Student: The target is ribosomal-protein-S18p-alanine acetyltransferase from uncultured Candidatus Thioglobus sp.: MAIKFRKATDDDINALHQLDQLSDSEHHWKLDFFSKNKILLAVIDREIAGFLAYQLSDVVEILRISTHPVFHRQGVASALIEQLKQHTLPIWLEVRAGNGRAYGLYKKLNFKETGIRKKYYSDGEDAKIMLFK

The starting binder is a nanobody of 118 residues: QVKLEESGGGLVQAGGSLRLSCAASGSISGINSMGWFRQAPGKEREFVADIRTRSGITYYADSVKGRFTIYRDNYKNTVYLQMNSLKPEDTAVYYCNARSILLLEDYWGQGTQVTVSS

Predicted complex (target, then binder):
Amino acid sequence: MAIKFRKATDDDINALHQLDQLSDSEHHWKLDFFSKNKILLAVIDREIAGFLAYQLSDVVEILRISTHPVFHRQGVASALIEQLKQHTLPIWLEVRAGNGRAYGLYKKLNFKETGIRKKYYSDGEDAKIMLFK
Amino acid sequence: QVKLEESGGGLVQAGGSLRLSCAASGSISGINSMGWFRQAPGKEREFVADIRTRSGITYYADSVKGRFTIYRDNYKNTVYLQMNSLKPEDTAVYYCNARSILLLEDYWGQGTQVTVSS
């Protein structure tokens, strides 16, 4: 299946909110998160397969990546991140220290761990800061 | 380089409020986030809150959510921490932090003592 990309518009916001509710994340963003951030969509067979929310300045900050459960393990998240490399800017993010799956994905995409925020999450888990240059 | 000057600490009764200030000066154009950490005696320094300087998005430790508010004054390059409903466990030295992602640098203030009496 070919993955196609497009920028989200205001018409997509409700669908993105619903997709985020289906994710395994313990924290779900409210509607205004989707309206105030840049969002790249991954589309498979006319369906939104996933999204990547980010902020763009002198760096790219990844705020959220979600993949629709039906499209898990089809390279959607990695494909979205690869699109961000087209900005030719450093890309950074924060990830739970215990999220080995996400950490492994970012390492595969040549992100490096550059810092840590101790006890960032409510359960006492640290956040790792990762950077792609 | 970046210099951070904190103020606003002090002694307050439980349930009270304080506002901390952190004024940034120097080479501040490269700073990606500013915020606050705290350290109680015998404990590790822990995250409290920060604000992303470009997006304005704020993050809070769960222990302070709903009680503390971080915000910026664009005119003064100053970040504030409004601390409401203070508890004795909020007693700590509060440190302002600024981070440059591109330079891989953290800058720290001198710390300001907050003491919450029961």

Where do they meet?

Tutor: Every structure and outcome we discuss is a computed prediction, not a measurement. Numbering runs sequentially along each chain, without an antibody scheme.

The site spans target strands and loops. In the binder's CDR2, Asp50 forms a salt bridge with target Arg117, Arg52 with Glu61 and Glu94, and Arg54 with Asp58. In CDR3, Ile101 rests on target Trp92 and Leu131, and Leu102 on Val59 and Pro90. Framework Phe47 and Asp62 meet target Tyr120 and Ser122, respectively.

Student: I'm curious whether I101P holds the target more firmly than the starting design does.

Tutor: No, less firmly, the prediction says. Ile101 covers target Trp92 and Leu131, while the proline variant has no reliable placement. Proline may offer too little reach or restrict the CDR3 backbone. The start remains the parent, our best design so far.

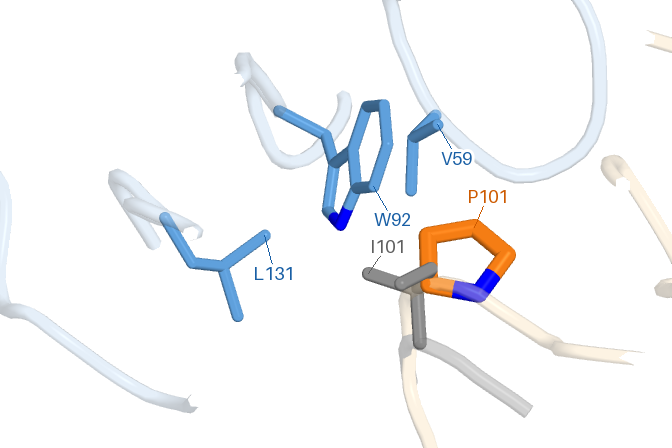
I101P near target Val59, Trp92 and Leu131, with the old side chain gray, the new one orange and target residues blue. Each close-up shows one of several predicted models, with close polar atoms joined by dashes; the text counts only contacts that most of the models share.

Student: Estimate whether R52S with I57Y improves, impairs or maintains binding.

Tutor: The pair is predicted to roughly maintain binding, so the parent stays. In CDR2, Ser52 hydrogen-bonds to target Glu61 but gives up arginine's salt bridges and Trp92 contact. Tyr57 keeps target Leu63 and adds Trp29 and Phe33. Elsewhere, binder Phe47 gains target Arg117 and Lys118, while binder Arg99 leaves Arg117 and Ile129. Gains may offset losses, but neither mutation is isolated.

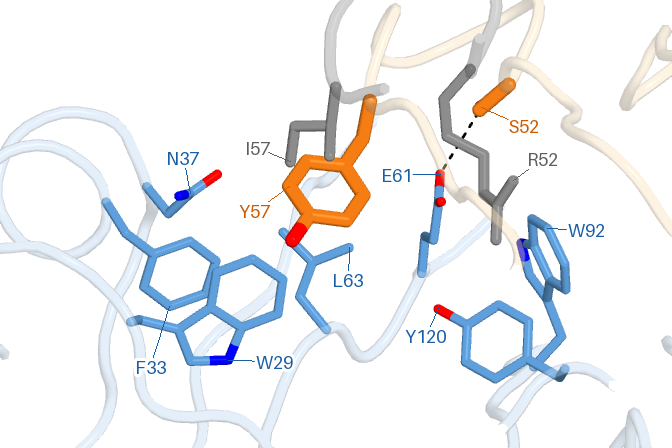
R52S and I57Y among target Trp29, Phe33, Glu61, Leu63 and Trp92.

Student: Should I expect L102N to boost binding?

Tutor: No, expect a decline. Leu102 lies against target Val59 and Pro90, and with asparagine the binder's position becomes uncertain. A polar amide probably suits that hydrophobic patch poorly.

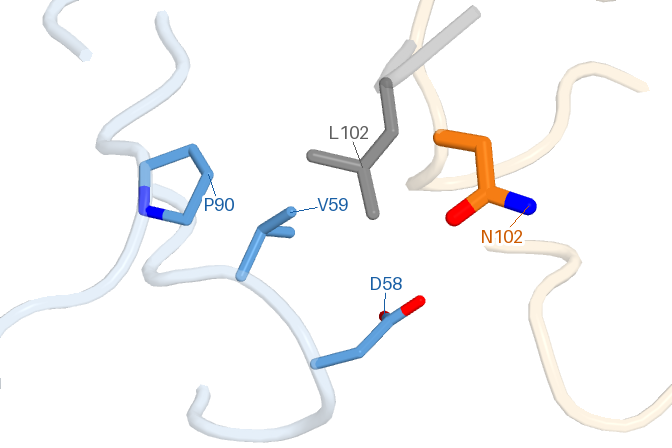
L102N beside target Asp58, Val59 and Pro90.

Student: Does Y59D leave the target more firmly bound?

Tutor: No, the predicted hold is weaker. Tyr59 in CDR2 only grazes target Leu63 and Tyr120, and the variant gives no dependable arrangement. Added negative charge near target Glu61 and Glu94 could be unwelcome, but the contacts don't establish that.

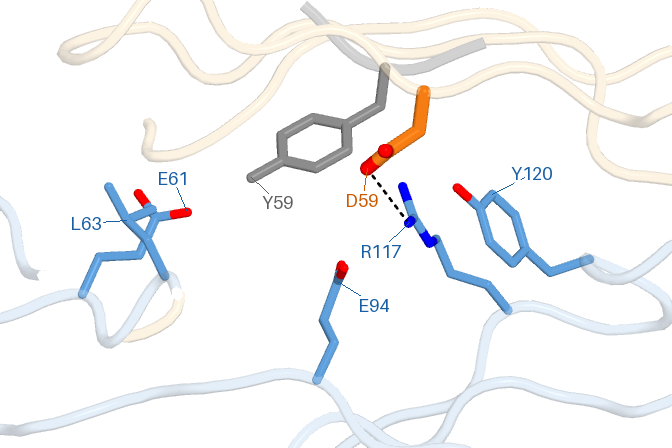
Y59D with target Glu61, Leu63, Glu94, Arg117 and Tyr120.

Student: What is your estimate for Y59F together with I101T?

Tutor: They are expected to impair binding. Binder position 59 loses its hydroxyl, and position 101 becomes smaller and more polar where isoleucine meets target Trp92 and Leu131. The new contacts are uncertain, and either mutation, or both, could be responsible.

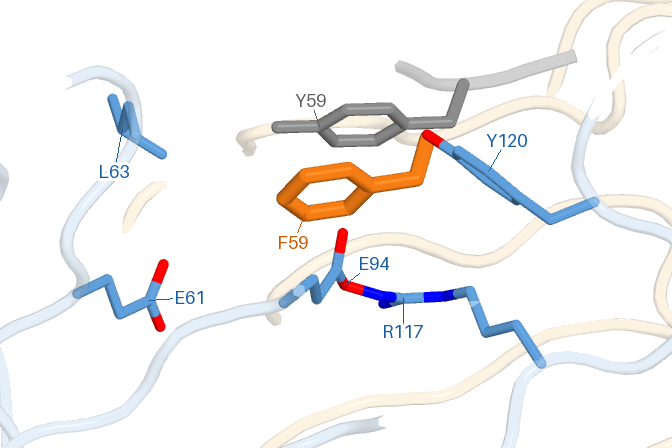
Y59F with target Glu61, Leu63, Glu94, Arg117 and Tyr120.

Student: Should I expect a boost from R52L?

Tutor: No, a decline is predicted. Leucine cannot reproduce arginine's salt bridges to target Glu61 and Glu94, and no clear binding mode emerges. This spot may want a polar partner: serine still bonds to Glu61, though that variant also carries Tyr57.

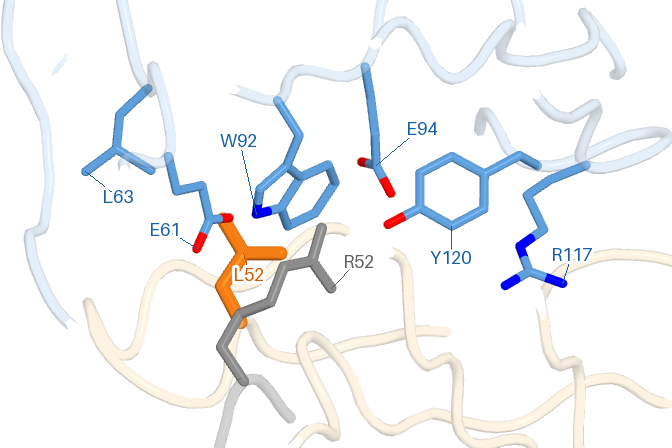
R52L among target Glu61, Trp92, Glu94 and Arg117.

Student: Would L102W grip more firmly than the parent?

Tutor: No, far less firmly in the prediction. Leucine's fit against target Val59 and Pro90 gives way to an unresolved complex. Since asparagine also loses ground, I infer that this patch wants both hydrophobicity and moderate size.

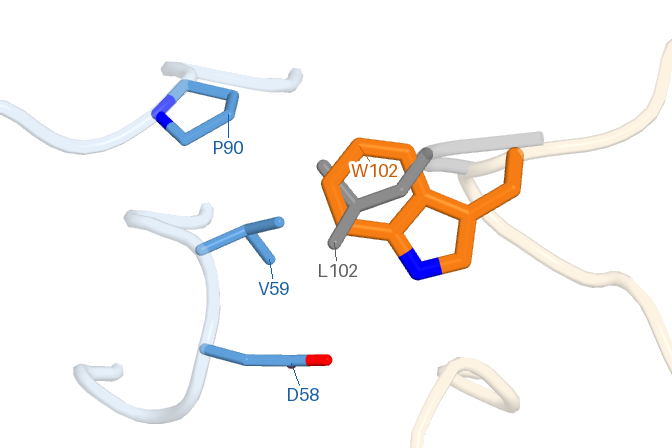
L102W beside target Asp58, Val59 and Pro90.

Student: Does Y59L improve, impair or maintain binding?

Tutor: It is predicted to impair it, and the variant cannot be placed reliably. Tyrosine's faint contacts with target Leu63 and Tyr120 don't explain the loss. Leucine is neutral, so charge alone cannot account for both this result and Y59D.

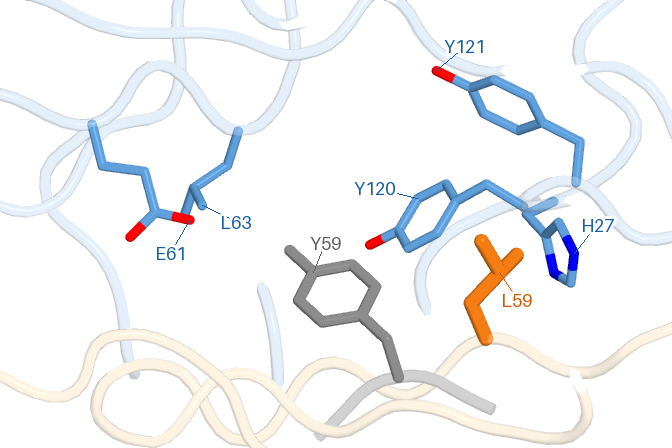
Y59L near target His27, Glu61, Leu63, Tyr120 and Tyr121.

Student: Should I expect L104A to boost binding?

Tutor: Yes, a boost is expected, and this variant becomes the parent. Leu104 in CDR3 leans on target Thr114, which alanine only brushes. Binder Arg99 now hydrogen-bonds to the Thr114 backbone and no longer sits close to the target's positive Arg117. The smaller side chain may let CDR3 settle more comfortably.

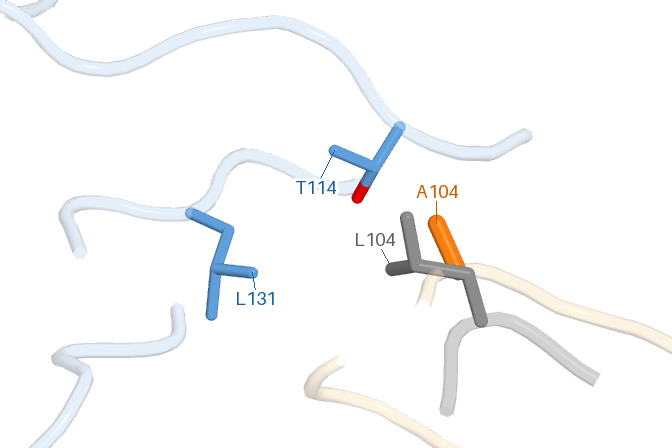
L104A beside target Thr114 and Leu131.

Student: On this new parent, does I101P give a firmer hold?

Tutor: No, a far weaker one is predicted. Ile101 still sits on target Trp92, and proline again leaves the complex uncertain. Losses on both backgrounds suggest that isoleucine's packing, its backbone freedom, or both matter.

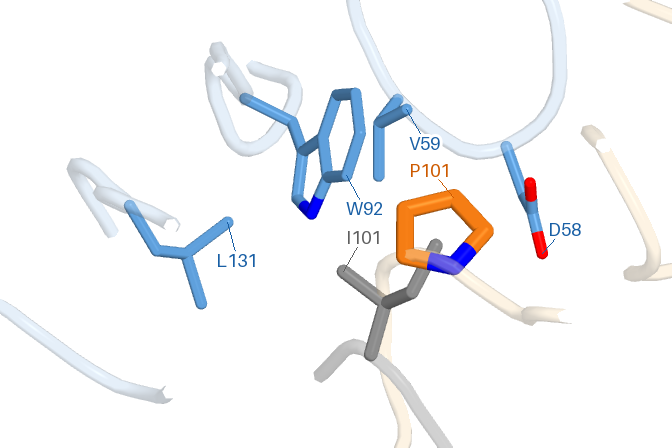
I101P near target Asp58, Val59, Trp92 and Leu131.

Student: Estimate the effect of N32R.

Tutor: It is expected to impair binding severely. Asn32 in CDR1 hydrogen-bonds to target Asp58. Arginine might seem a natural partner for an aspartate, but the variant finds no trustworthy placement. It may be too long for that spot, or crowd binder Arg54, which also pairs with Asp58.

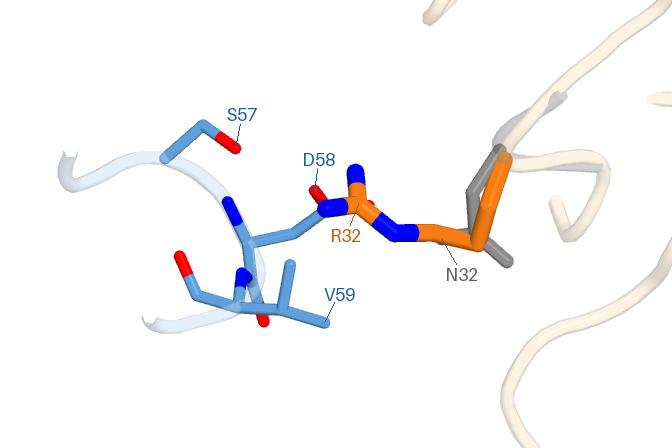
N32R laid onto the parent's pose, beside target Ser57, Asp58 and Val59.

Student: Should I expect Y59R to boost binding?

Tutor: No, expect about the same, so the parent stays. In this parent, Tyr59 is more engaged than at the start, hydrogen-bonding to target Glu61 and lying against it, Trp92, Glu94 and Arg117. Arg59 contacts target Tyr120 instead, and binder Asp50 comes near the like-charged target Glu94. The contacts don't explain why that exchange costs so little.

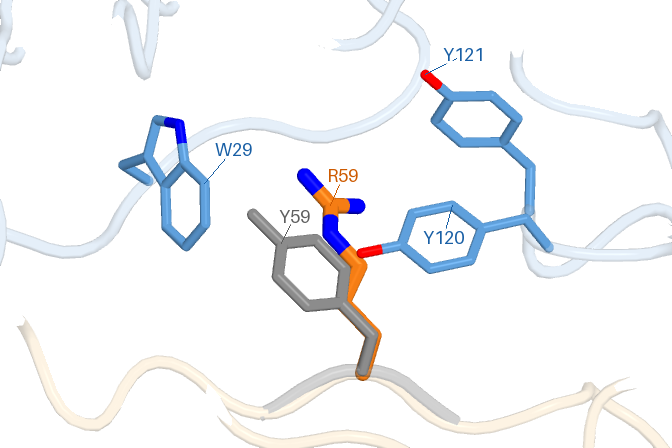
Y59R with the parent laid onto the new pose, near target Trp29, Tyr120 and Tyr121.

Student: I'm curious whether S33V with I57L binds the target more firmly.

Tutor: Yes, more firmly by prediction, and both join L104A in the parent. Ser33 in CDR1 has no steady contact, whereas valine reaches target Trp92. Binder position 57 shifts from target Gln55 to Leu63. Framework Phe37 gains contact with target Arg117, and Asp62 a hydrogen bond to Ser122. Binder Arg52 moves clear of Arg117, although Asp50 approaches target Glu94. Better hydrophobic packing is a plausible reason, but neither mutation can take the credit alone.

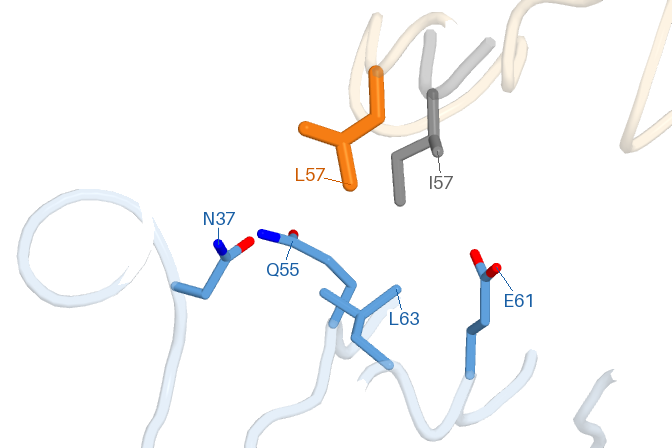
I57L among target Asn37, Gln55, Glu61 and Leu63.

Student: Does R99L improve, impair or maintain binding?

Tutor: It is predicted to improve binding greatly, and it is carried forward. Leu99 in CDR3 keeps arginine's contact with target Ile129 but gives up the hydrogen bond to the Thr114 backbone. Leucine probably suits this hydrophobic neighbor because it has no charge to strip of water. Elsewhere, binder Leu57 adds target Gln55, binder Tyr59 leaves Tyr120, and binder Arg52 is again near Arg117.

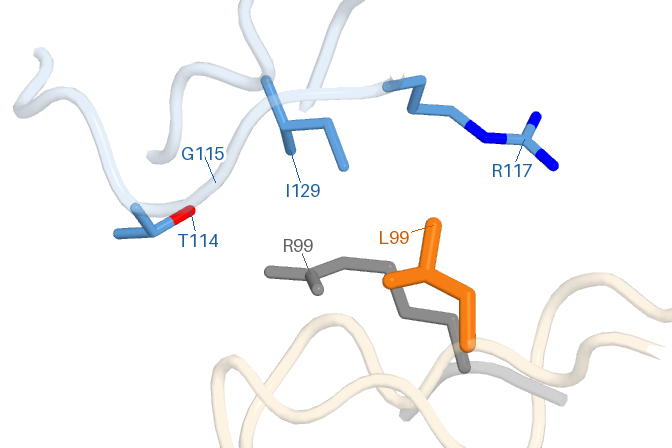
R99L beside target Thr114, Gly115, Arg117 and Ile129.

Student: Should I expect R54G to boost binding?

Tutor: No, expect a decline, so the parent keeps Arg54. Arginine rests on target Ser57 and forms a salt bridge with Asp58. Glycine only skims Ser57, and binder Leu57 loses target Gln55. The missing charge pair is a likely cause, perhaps along with a looser CDR2.

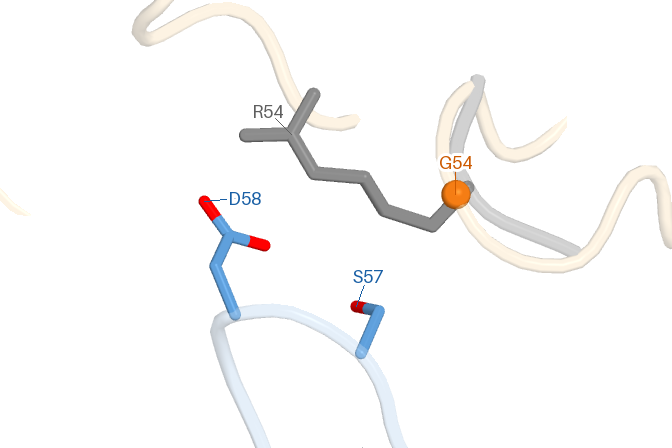
R54G beside target Ser57 and Asp58.

Student: Which design is best overall?

Tutor: The one carrying S33V, I57L, R99L and L104A. It is predicted to bind far better than the start, and its interface is modelled with confidence.

Its sequence is: QVKLEESGGGLVQAGGSLRLSCAASGSISGINVMGWFRQAPGKEREFVADIRTRSGLTYYADSVKGRFTIYRDNYKNTVYLQMNSLKPEDTAVYYCNALSILLAEDYWGQGTQVTVSS

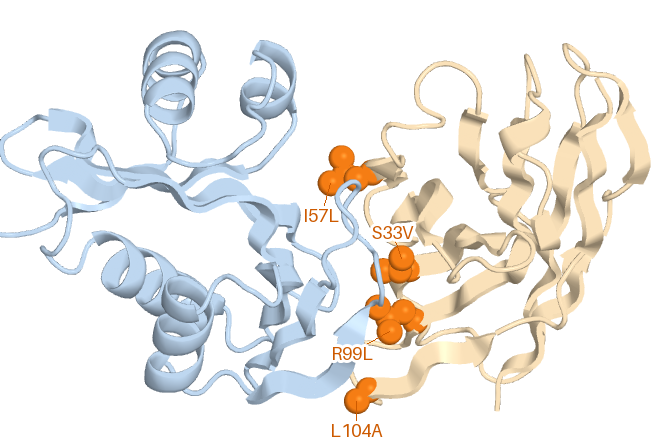
The whole final complex, with the target pale blue, the binder pale orange and the side chains that differ from the start as orange spheres.

Student: What does this target want from a binder?

Tutor: The predictions favor moderately sized hydrophobic side chains over the target's nonpolar surface: Leu99 on Ile129, Ile101 on Trp92, and Leu102 on Val59 and Pro90. Val33 on target Trp92 and Leu57 on Gln55 and Leu63 are favored as a pair, and alanine does better than leucine at binder position 104.

They also favor keeping polar partners for the target's charges: Arg52 for Glu61 and Glu94, and Arg54 for Asp58. Binder Asp50 and Asn97 engage target Arg117, while framework Glu44, Phe47 and Asp62 meet Lys119, Tyr120 and Ser122, though no variant tests those positions.

In the binder, the predictions argue against proline at 101, asparagine or tryptophan at 102, arginine at 32, leucine at 52, glycine at 54, and aspartate or leucine at 59. Charge is worth judging site by site, since arginine is favored at 54, facing an aspartate, while leucine is favored at 99, facing an isoleucine.